Our target is a DUF309 domain-containing protein from Planococcaceae, and the sequence we have may be just one domain of it.

Here is the target: MHPMHHPLFIQFLAYFNGNQDYFECHEVLEEYWKYVAPRDKLHPLTGWIQLATGLYHYRRDNYKGADTILKKAELTLRNSLYSPFFDDKEIDALSVIEHIHQTQKNVSLREPFKNWPVNIISISLKDSVEEFISILPNLDDQFLQNKHMLRDRTDILRARNEKRRSRH

And here is the starting design, a minibinder of 64 residues: EPELDPDDLDVIDFVVDNLYKFLEDEGMSEISDEEFEEEATNFYDYFLGDDSGVTLEQFLEEAQ

A model of the two together, with the target as the first chain:
């Protein structure tokens, strides 16, 4: 199976194009990265993760954070052209790079956030992504902007507290 | 003492949550202080890095 046809990558594209839930983009991509190449900071999936994270912070008007992270995303994805995880037979890979570069320019000028889609070339990939989009919820902008704080973080906060106590 | 602005703290909190989620699958009680610092450093490099205006020391202090 082509790596970009993996269910987690399809879900990423559906969140990215369908409802701009960049937090979920980041979550499913990190799951995929951990499965394929854990701790490989130069893997092409890390470039996609950095992109989703950068756009998440940009929409929150965190221009400083977005600038930092989107610079990493552009570098990683440029170095990943045309790996099986960034394949120009599946998507318009160069348009992604151009969109990231334009987004960085907009961030530096503190322009309002504007989303953009990944252009999917493969018909079978496009059909799979559209099927997942059809079942996505309609979420409001406030929830999408603050999702990392509004979701149930109980397990994460428990782990952070356990680490602090173990330092003694 | 260096002061982190709210935008820095927002990104740090996001990255720290991701770090703990990553480590939780491996069991926090089985992670040594040395392994924690190594992974925390990897996540710092991955999202922030030296040119972010956030130092590794500041990040590690917030992560603990």
């Amino acid at each position: 199976m082509h790596p970009m046809h993996h269910p987690l990558f399809i879900q990423f594209l559906a969140y990215f194009n369908g409802n701009q839930d960049y937090f979920e983009c980041h979550e499913v991509l990190e799951e995929y990265w951990k499965y394929v190449a854990p701790r490989d900071k130069l893997h092409p999936l890390t470039g996609w993760i950095q992109l989703a994270t950068g756009l998440y912070h940009y929409r929150r008007d965190n221009y400083k954070g977005a600038d930092t992270i989107l610079k990493k995303a552009e570098l990683t994805l440029r170095n990943s052209l045309y790996s099986p995880f960034f394949d120009d037979k599946e998507i318009d890979a160069l348009s992604v790079i151009e969109h990231i570069h334009q987004t960085q320019k907009n961030v530096s000028l503190r322009e309002p956030f504007k989303n953009w889609p990944v252009n999917i070339i493969s018909i079978s990939l496009k059909d799979s992504v559209e099927e997942f989009i059809s079942i996505l919820p309609n979420l409001d902008d406030q929830f999408l902007q603050n999702k990392h704080m509004l979701r149930d973080r109980t397990d994460i906060l428990r782990a952070r507290n356990e680490k602090r106590r173990s330092r003694h | 003492e260096p002061e982190l602005d709210p935008d820095d703290l927002d990104v740090i909190d996001f990255v720290v949550d991701n770090l703990y989620k990553f480590l939780e699958d491996e069991g926090m009680s089985e992670i040594s202080d040395e392994e924690f610092e190594e992974e925390a450093t990897n996540f710092y490099d991955y999202f922030l890095g030296d040119d972010s205006g956030v130092t590794l020391e500041q990040f590690l202090e917030e992560a603990q």

The site on the target is mostly helical. It offers aromatic and aliphatic side chains, such as F23, I49 and Y56, along with many lysines and arginines. The binder meets it with two helices rich in acidic residues.

All structures here are predicted, and every outcome is computed from them rather than measured. Each candidate is made from, and compared with, the best design so far, which we call the baseline.

## Candidate 1

We begin with D to H at position 13, N to Y at 18 and Y to Q at 20. The candidate ranks worse. The binder's first helix gives up salt bridges to the target's R153 and R160, a hydrogen bond to its H26, and aromatic packing against its A159, R160 and K163. New packing on target E30 apparently cannot compensate.

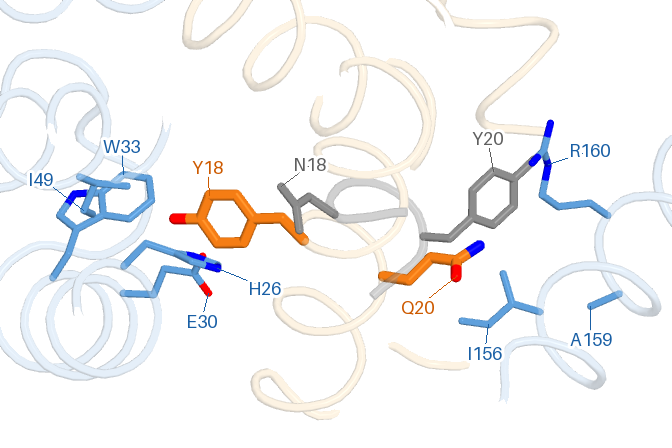
N to Y at 18 and Y to Q at 20, with old side chains gray, new ones orange, and target residues, including H26, E30 and R160, blue. Only one of the repeated predictions is pictured each time, with dashes for its possible hydrogen bonds; some don't hold up in repeat predictions, and the text doesn't count them.

## Candidate 2

Next come F to Y at position 22, D to E at 45 and Y to I at 46. This ranks far better and becomes the baseline. Binder Y22 hydrogen-bonds to the backbone of target R39, presumably through its new hydroxyl, while the longer acid at 45 reaches target K41. Binder residues 22, 43 and 46 all now pack against target W33. Any of these gains could contribute.

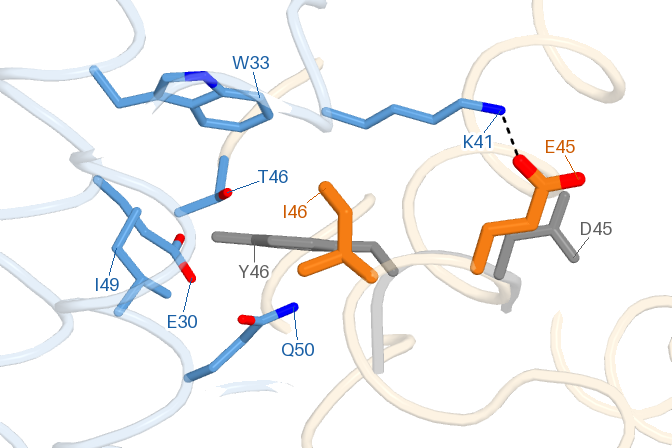
Y to I at 46 and D to E at 45, with target W33, K41 and Q50.

## Candidate 3

With D to E at position 13, M to K at 28 and F to Y at 47, the ranking is about level, so the baseline stays. Binder E13 keeps both salt bridges. Binder Y47 adds a hydrogen bond to target H26, but the new lysine sits near target R39, where repulsion may offset any gain.

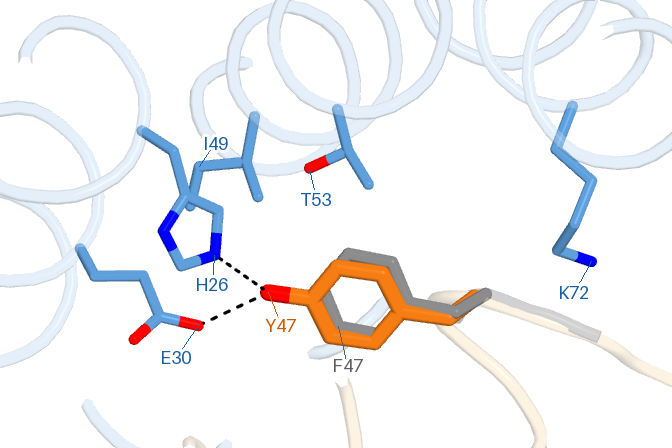
F to Y at 47, with target H26, I49 and T53.

## Candidate 4

Now take Y to D at position 20, F to R at 36 and Q to Y at 64. The result underperforms in silico. Two binder rings that rested on target K163 are gone, and the new arginine finds no lasting partner. Rings can cover a lysine's hydrocarbon stem, so lost packing is a plausible cause.

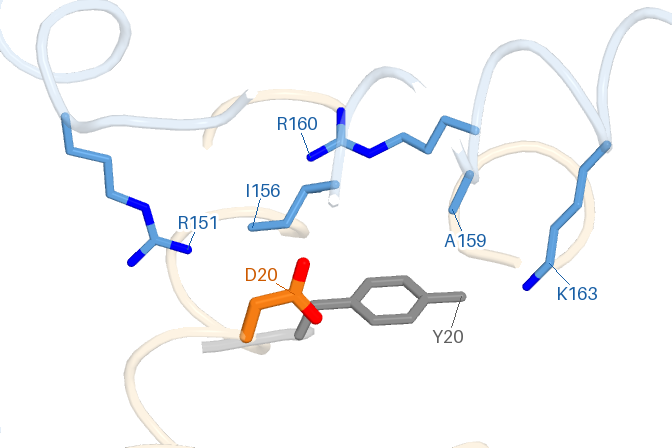
Y to D at 20, with target I156, R160 and K163.

## Candidate 5

Changing D to Q at position 7, F to H at 14 and Y to D at 20 gives a design that ranks worse. Binder F14 nestles among the target's F23, H26, T53, Y56, H57 and H148, and the smaller, polar histidine reaches only part of that pocket. Binder D20 pairs with target R153 and R160, but binder D13 loses them.

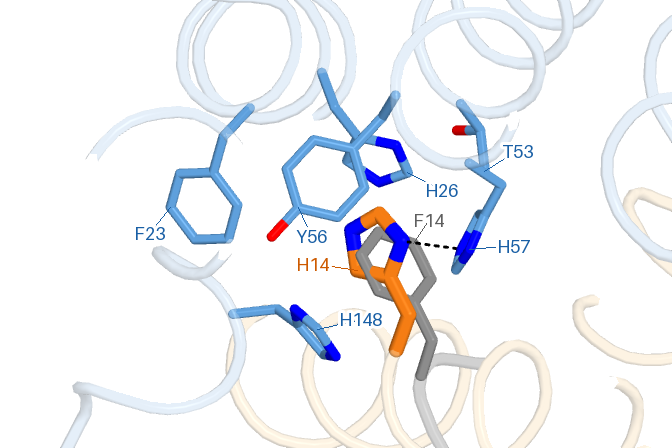
F to H at 14, with target F23, Y56 and H57.

## Candidate 6

Here we have D to E at position 25, E to D at 39 and I to K at 46. The candidate ranks far worse. Its placement is too uncertain for us to read contacts. One possibility is that lysine sits poorly where isoleucine lay against the target's W33 and positively charged K41.

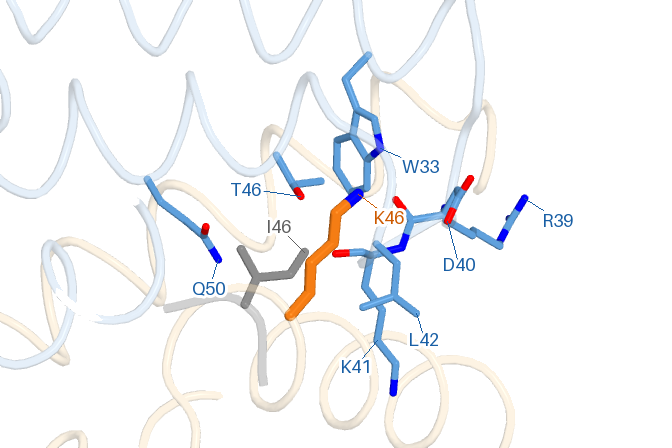
I to K at 46, laid onto the earlier pose, with target W33, K41 and Q50.

## Candidate 7

What about V to A at position 11, F to I at 14 and F to L at 43? Together they rank far worse. Alanine hardly reaches target H57, and isoleucine keeps only target Y56 and H148 from the pocket. Leucine still meets target W33, so the first helix seems the likelier source of trouble.

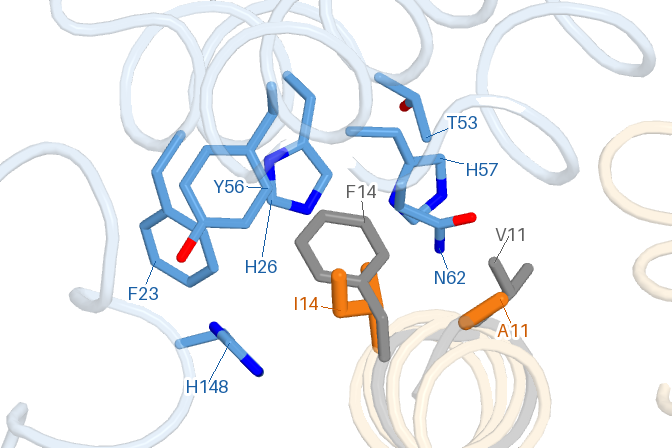
F to I at 14 and V to A at 11, with target Y56, H57 and H148.

## Candidate 8

This one carries Y to E at position 22, D to Y at 25 and L to Y at 48, and it underperforms heavily in silico. Binder E22 takes over the salt bridge to target K34, but the tyrosine's hydrogen bonds vanish, and binder positions 22 and 43 both leave target W33. Added packing on target T68 and I69 does not rescue it.

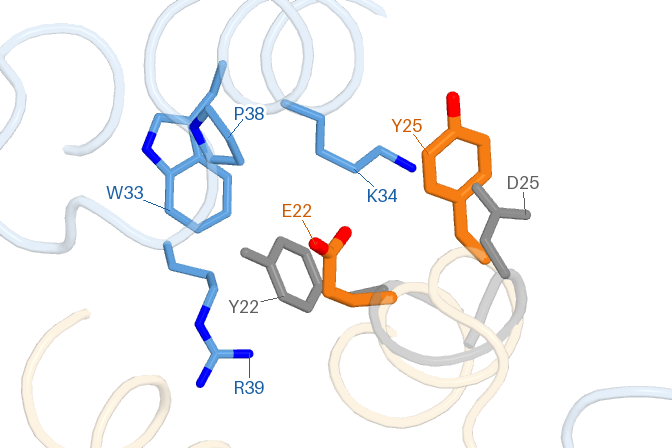
Y to E at 22 and D to Y at 25, with target W33, K34 and R39.

## Candidate 9

We turn to F to I at position 14, E to L at 45 and F to I at 47, which rank far worse. Without the two rings, these positions lose the target's F23, H26, I49 and T53. Leucine still lies against target K41, but has no charge to pair with it.

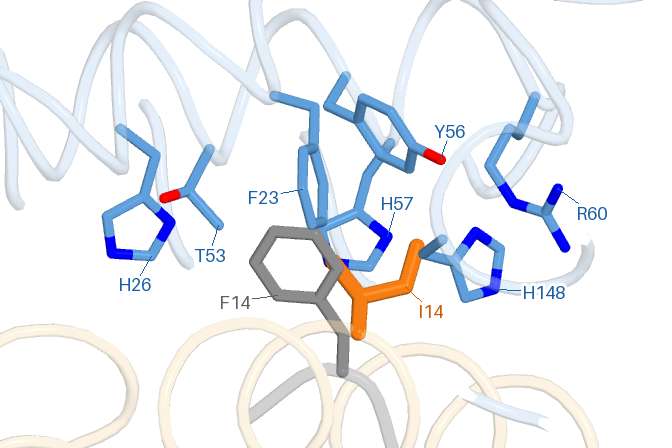
F to I at 14, with target F23, H26 and Y56.

## Candidate 10

The changes are D to L at position 17, K to V at 21 and F to L at 43. The design ranks worse. Binder positions 17 and 21 trade salt bridges with the target's R153, R160 and E27 for nonpolar packing, probably a poor exchange on so charged a surface. Binder L43 also loses target W33.

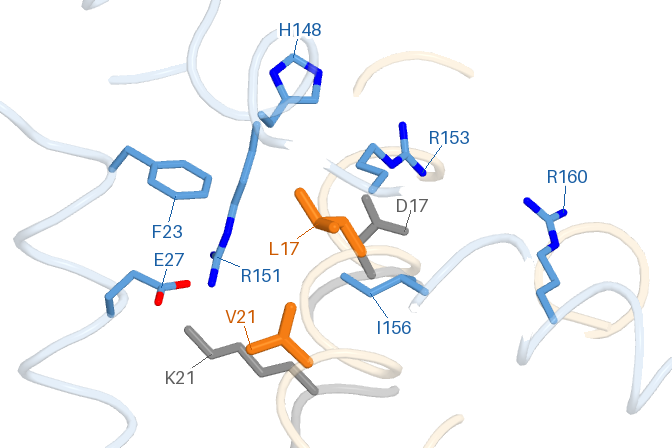
D to L at 17 and K to V at 21, with target E27, R153 and R160.

## Candidate 11

With E to R at position 39, F to G at 43 and E to D at 45, the candidate underperforms by a wide margin in silico. The binder shifts, and its new arginine pairs with target E27, whereas the glutamate paired with target R39. Glycine offers target W33 no side chain and may also loosen the binder's second helix.

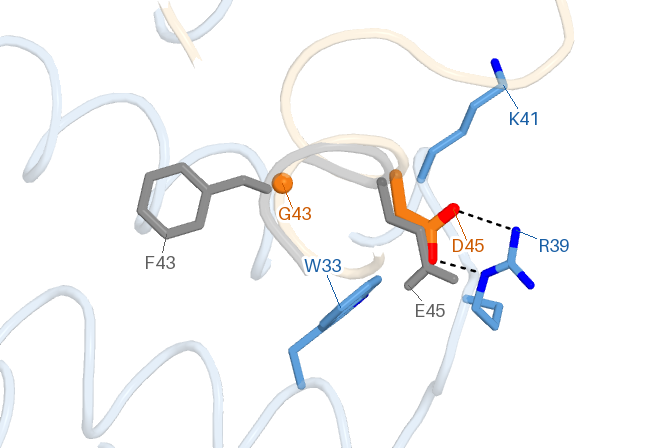
E to D at 45 and F to G at 43, with the old binder laid onto the new pose beside target W33, R39 and K41.

## Candidate 12

Next are V to Y at position 16, D to V at 17 and Q to D at 64. This ranks worse. Valine at 17 cannot keep the salt bridges to target R153 and R160, and the larger residue at 16 loses its packing on target R160. Again, these arginines seem to favor an acidic partner.

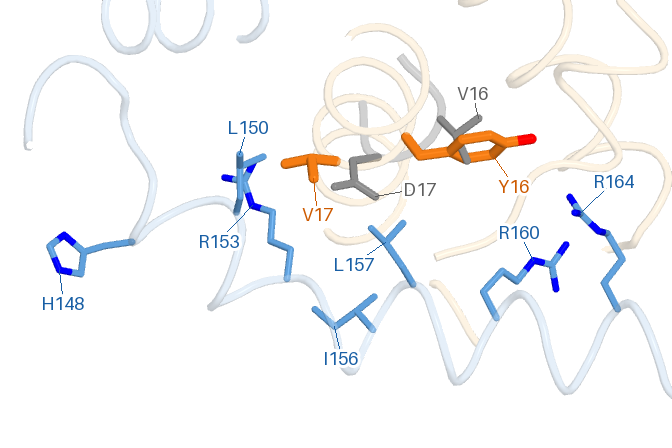
D to V at 17 and V to Y at 16, with target R153, I156 and R160.

## Candidate 13

Changing D to E at position 7, N to R at 18 and F to Y at 47 produces roughly a tie, and we keep the baseline. Binder E7 gains hydrogen bonds to the backbone of target Y63 and K64. Meanwhile, binder R18 replaces binder K21 as the partner of target E27, and some packing on target W33 and Q50 disappears. Gains and losses may cancel.

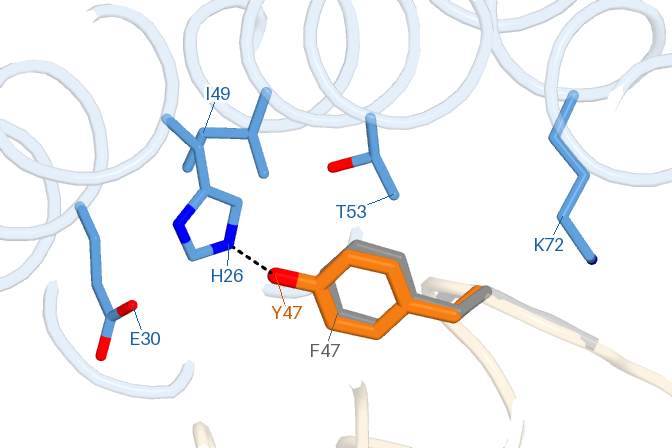
F to Y at 47, with target H26, I49 and T53.

## Candidate 14

Now consider D to L at position 5, F to L at 14 and F to I at 47. The ranking hardly moves, and the baseline stands. Binder L14 retains only target F23 and Y56, while binder I47 meets target T53 and I69. The contacts do not explain why this is tolerated; perhaps leucine suits the helix better than isoleucine does.

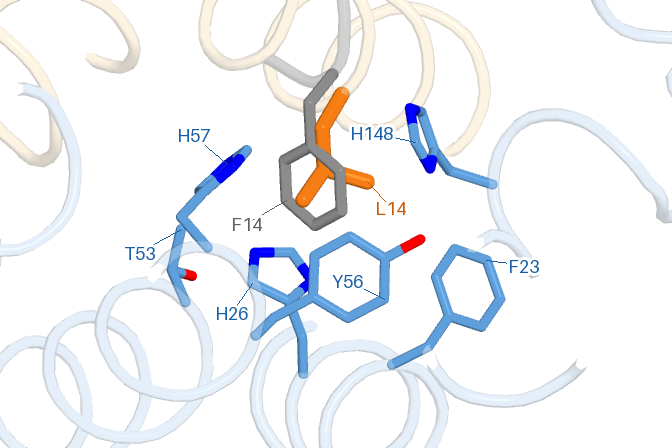
F to L at 14, with target F23, Y56 and H57.

## Candidate 15

Here, K to E at position 21, E to A at 45 and F to N at 47 underperform in silico. The charge reversal puts an acid beside target E27, although it also pairs with target R151. Alanine gives up target K41, and polar asparagine leaves the target's I49 and T53.

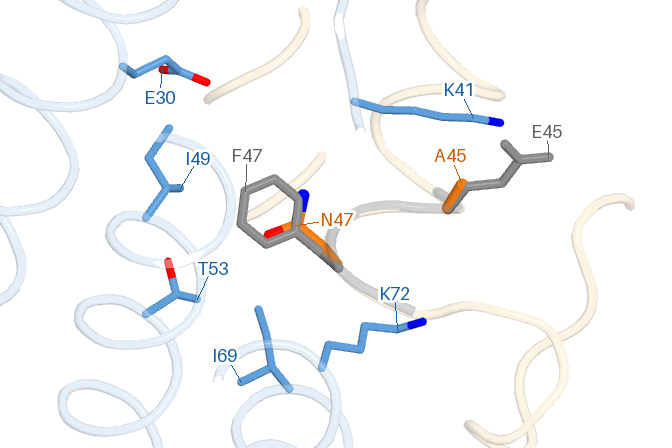
F to N at 47 and E to A at 45, with target K41, I49 and T53.

## Candidate 16

We move to D to E at position 7, N to S at 18 and N to I at 42. The candidate outperforms the baseline in silico and replaces it. Binder E7 reaches the backbone of target Y63 and K64, serine keeps a hydrogen bond to target H26, and isoleucine adds packing on target W33 and R39. The same change at 7 appeared in a tie earlier, so it may not explain the gain alone.

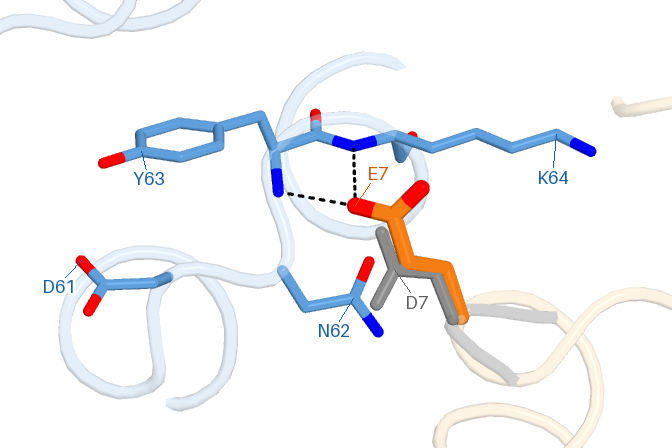
D to E at 7, with target N62, Y63 and K64.

## Candidate 17

This candidate has Y to Q at position 20, D to Y at 25 and L to E at 48. It ranks far worse. The binder moves on the target, losing the ring against target A159, R160 and K163 as well as the salt bridge to target K34. Neither binder Q20 nor binder E48 finds a stable partner.

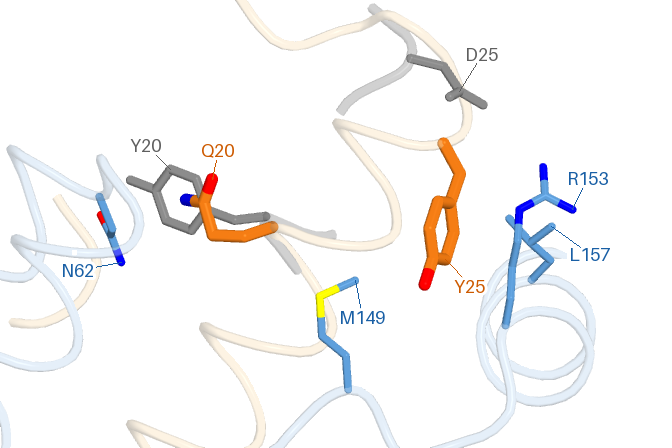
Y to Q at 20 and D to Y at 25, with the old binder laid onto the new pose beside target R153 and L157.

## Candidate 18

What happens with D to A at position 5, E to Q at 7 and I to V at 42? The design ranks about the same, so the baseline remains. Valine preserves the packing on target W33 and R39. A salt bridge and hydrogen bonds around target K64 disappear, which suggests they are dispensable here.

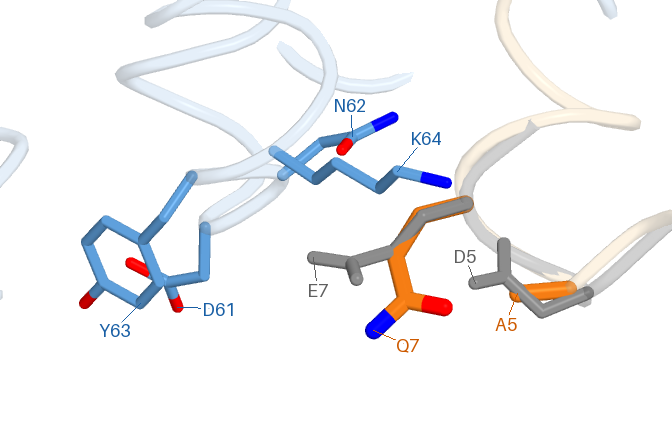
E to Q at 7 and D to A at 5, with target N62, Y63 and K64.

## Candidate 19

With F to Q at position 14, E to G at 45 and I to A at 46, the design ranks far worse. Glutamine exchanges the pocket packing for a hydrogen bond to target H57. Glycine forfeits the salt bridge to target K41, and alanine falls short of target W33. Both helices thus lose contacts at once.

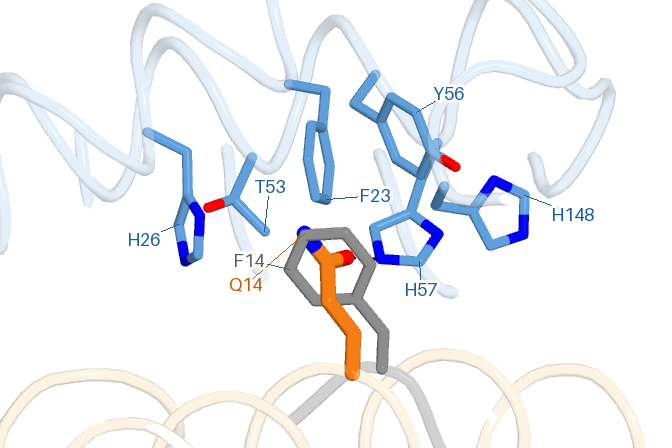
F to Q at 14, with target F23, Y56 and H57.

## The resulting design

The best overall is candidate 16, which ranks far better than the start and has a confidently predicted interface. It carries Y22, E45 and I46 from candidate 2, plus its own E7, S18 and I42.

Here is its sequence: EPELDPEDLDVIDFVVDSLYKYLEDEGMSEISDEEFEEEATIFYEIFLGDDSGVTLEQFLEEAQ

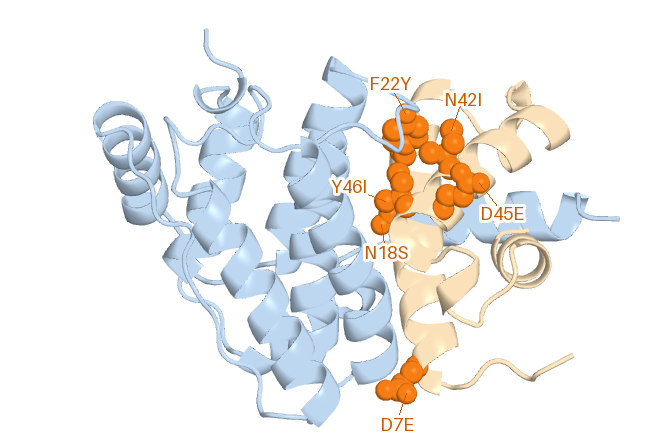
The whole final complex, with the target pale blue, the binder pale orange and side chains that differ from the start as orange spheres.

So what does this target want? Because the changes always come in groups, our answers are inferences. On the binder's first helix, the predictions favor phenylalanine at 14 for the pocket around target Y56, with leucine tolerated. They also favor an acid at 17 for the target's arginines, and tyrosines at 20 and 22.

On the second helix, they favor nonpolar side chains at 42, 43 and 46 around target W33, and glutamate at 45 for target K41. Binder position 47 accepts phenylalanine, tyrosine or, in one setting, isoleucine, while positions 5 and 7 look forgiving.

What the predictions disfavor is isoleucine or a polar residue at 14, a nonpolar residue at 17, losing either tyrosine, and tiny or charged replacements for the side chains that cover target W33.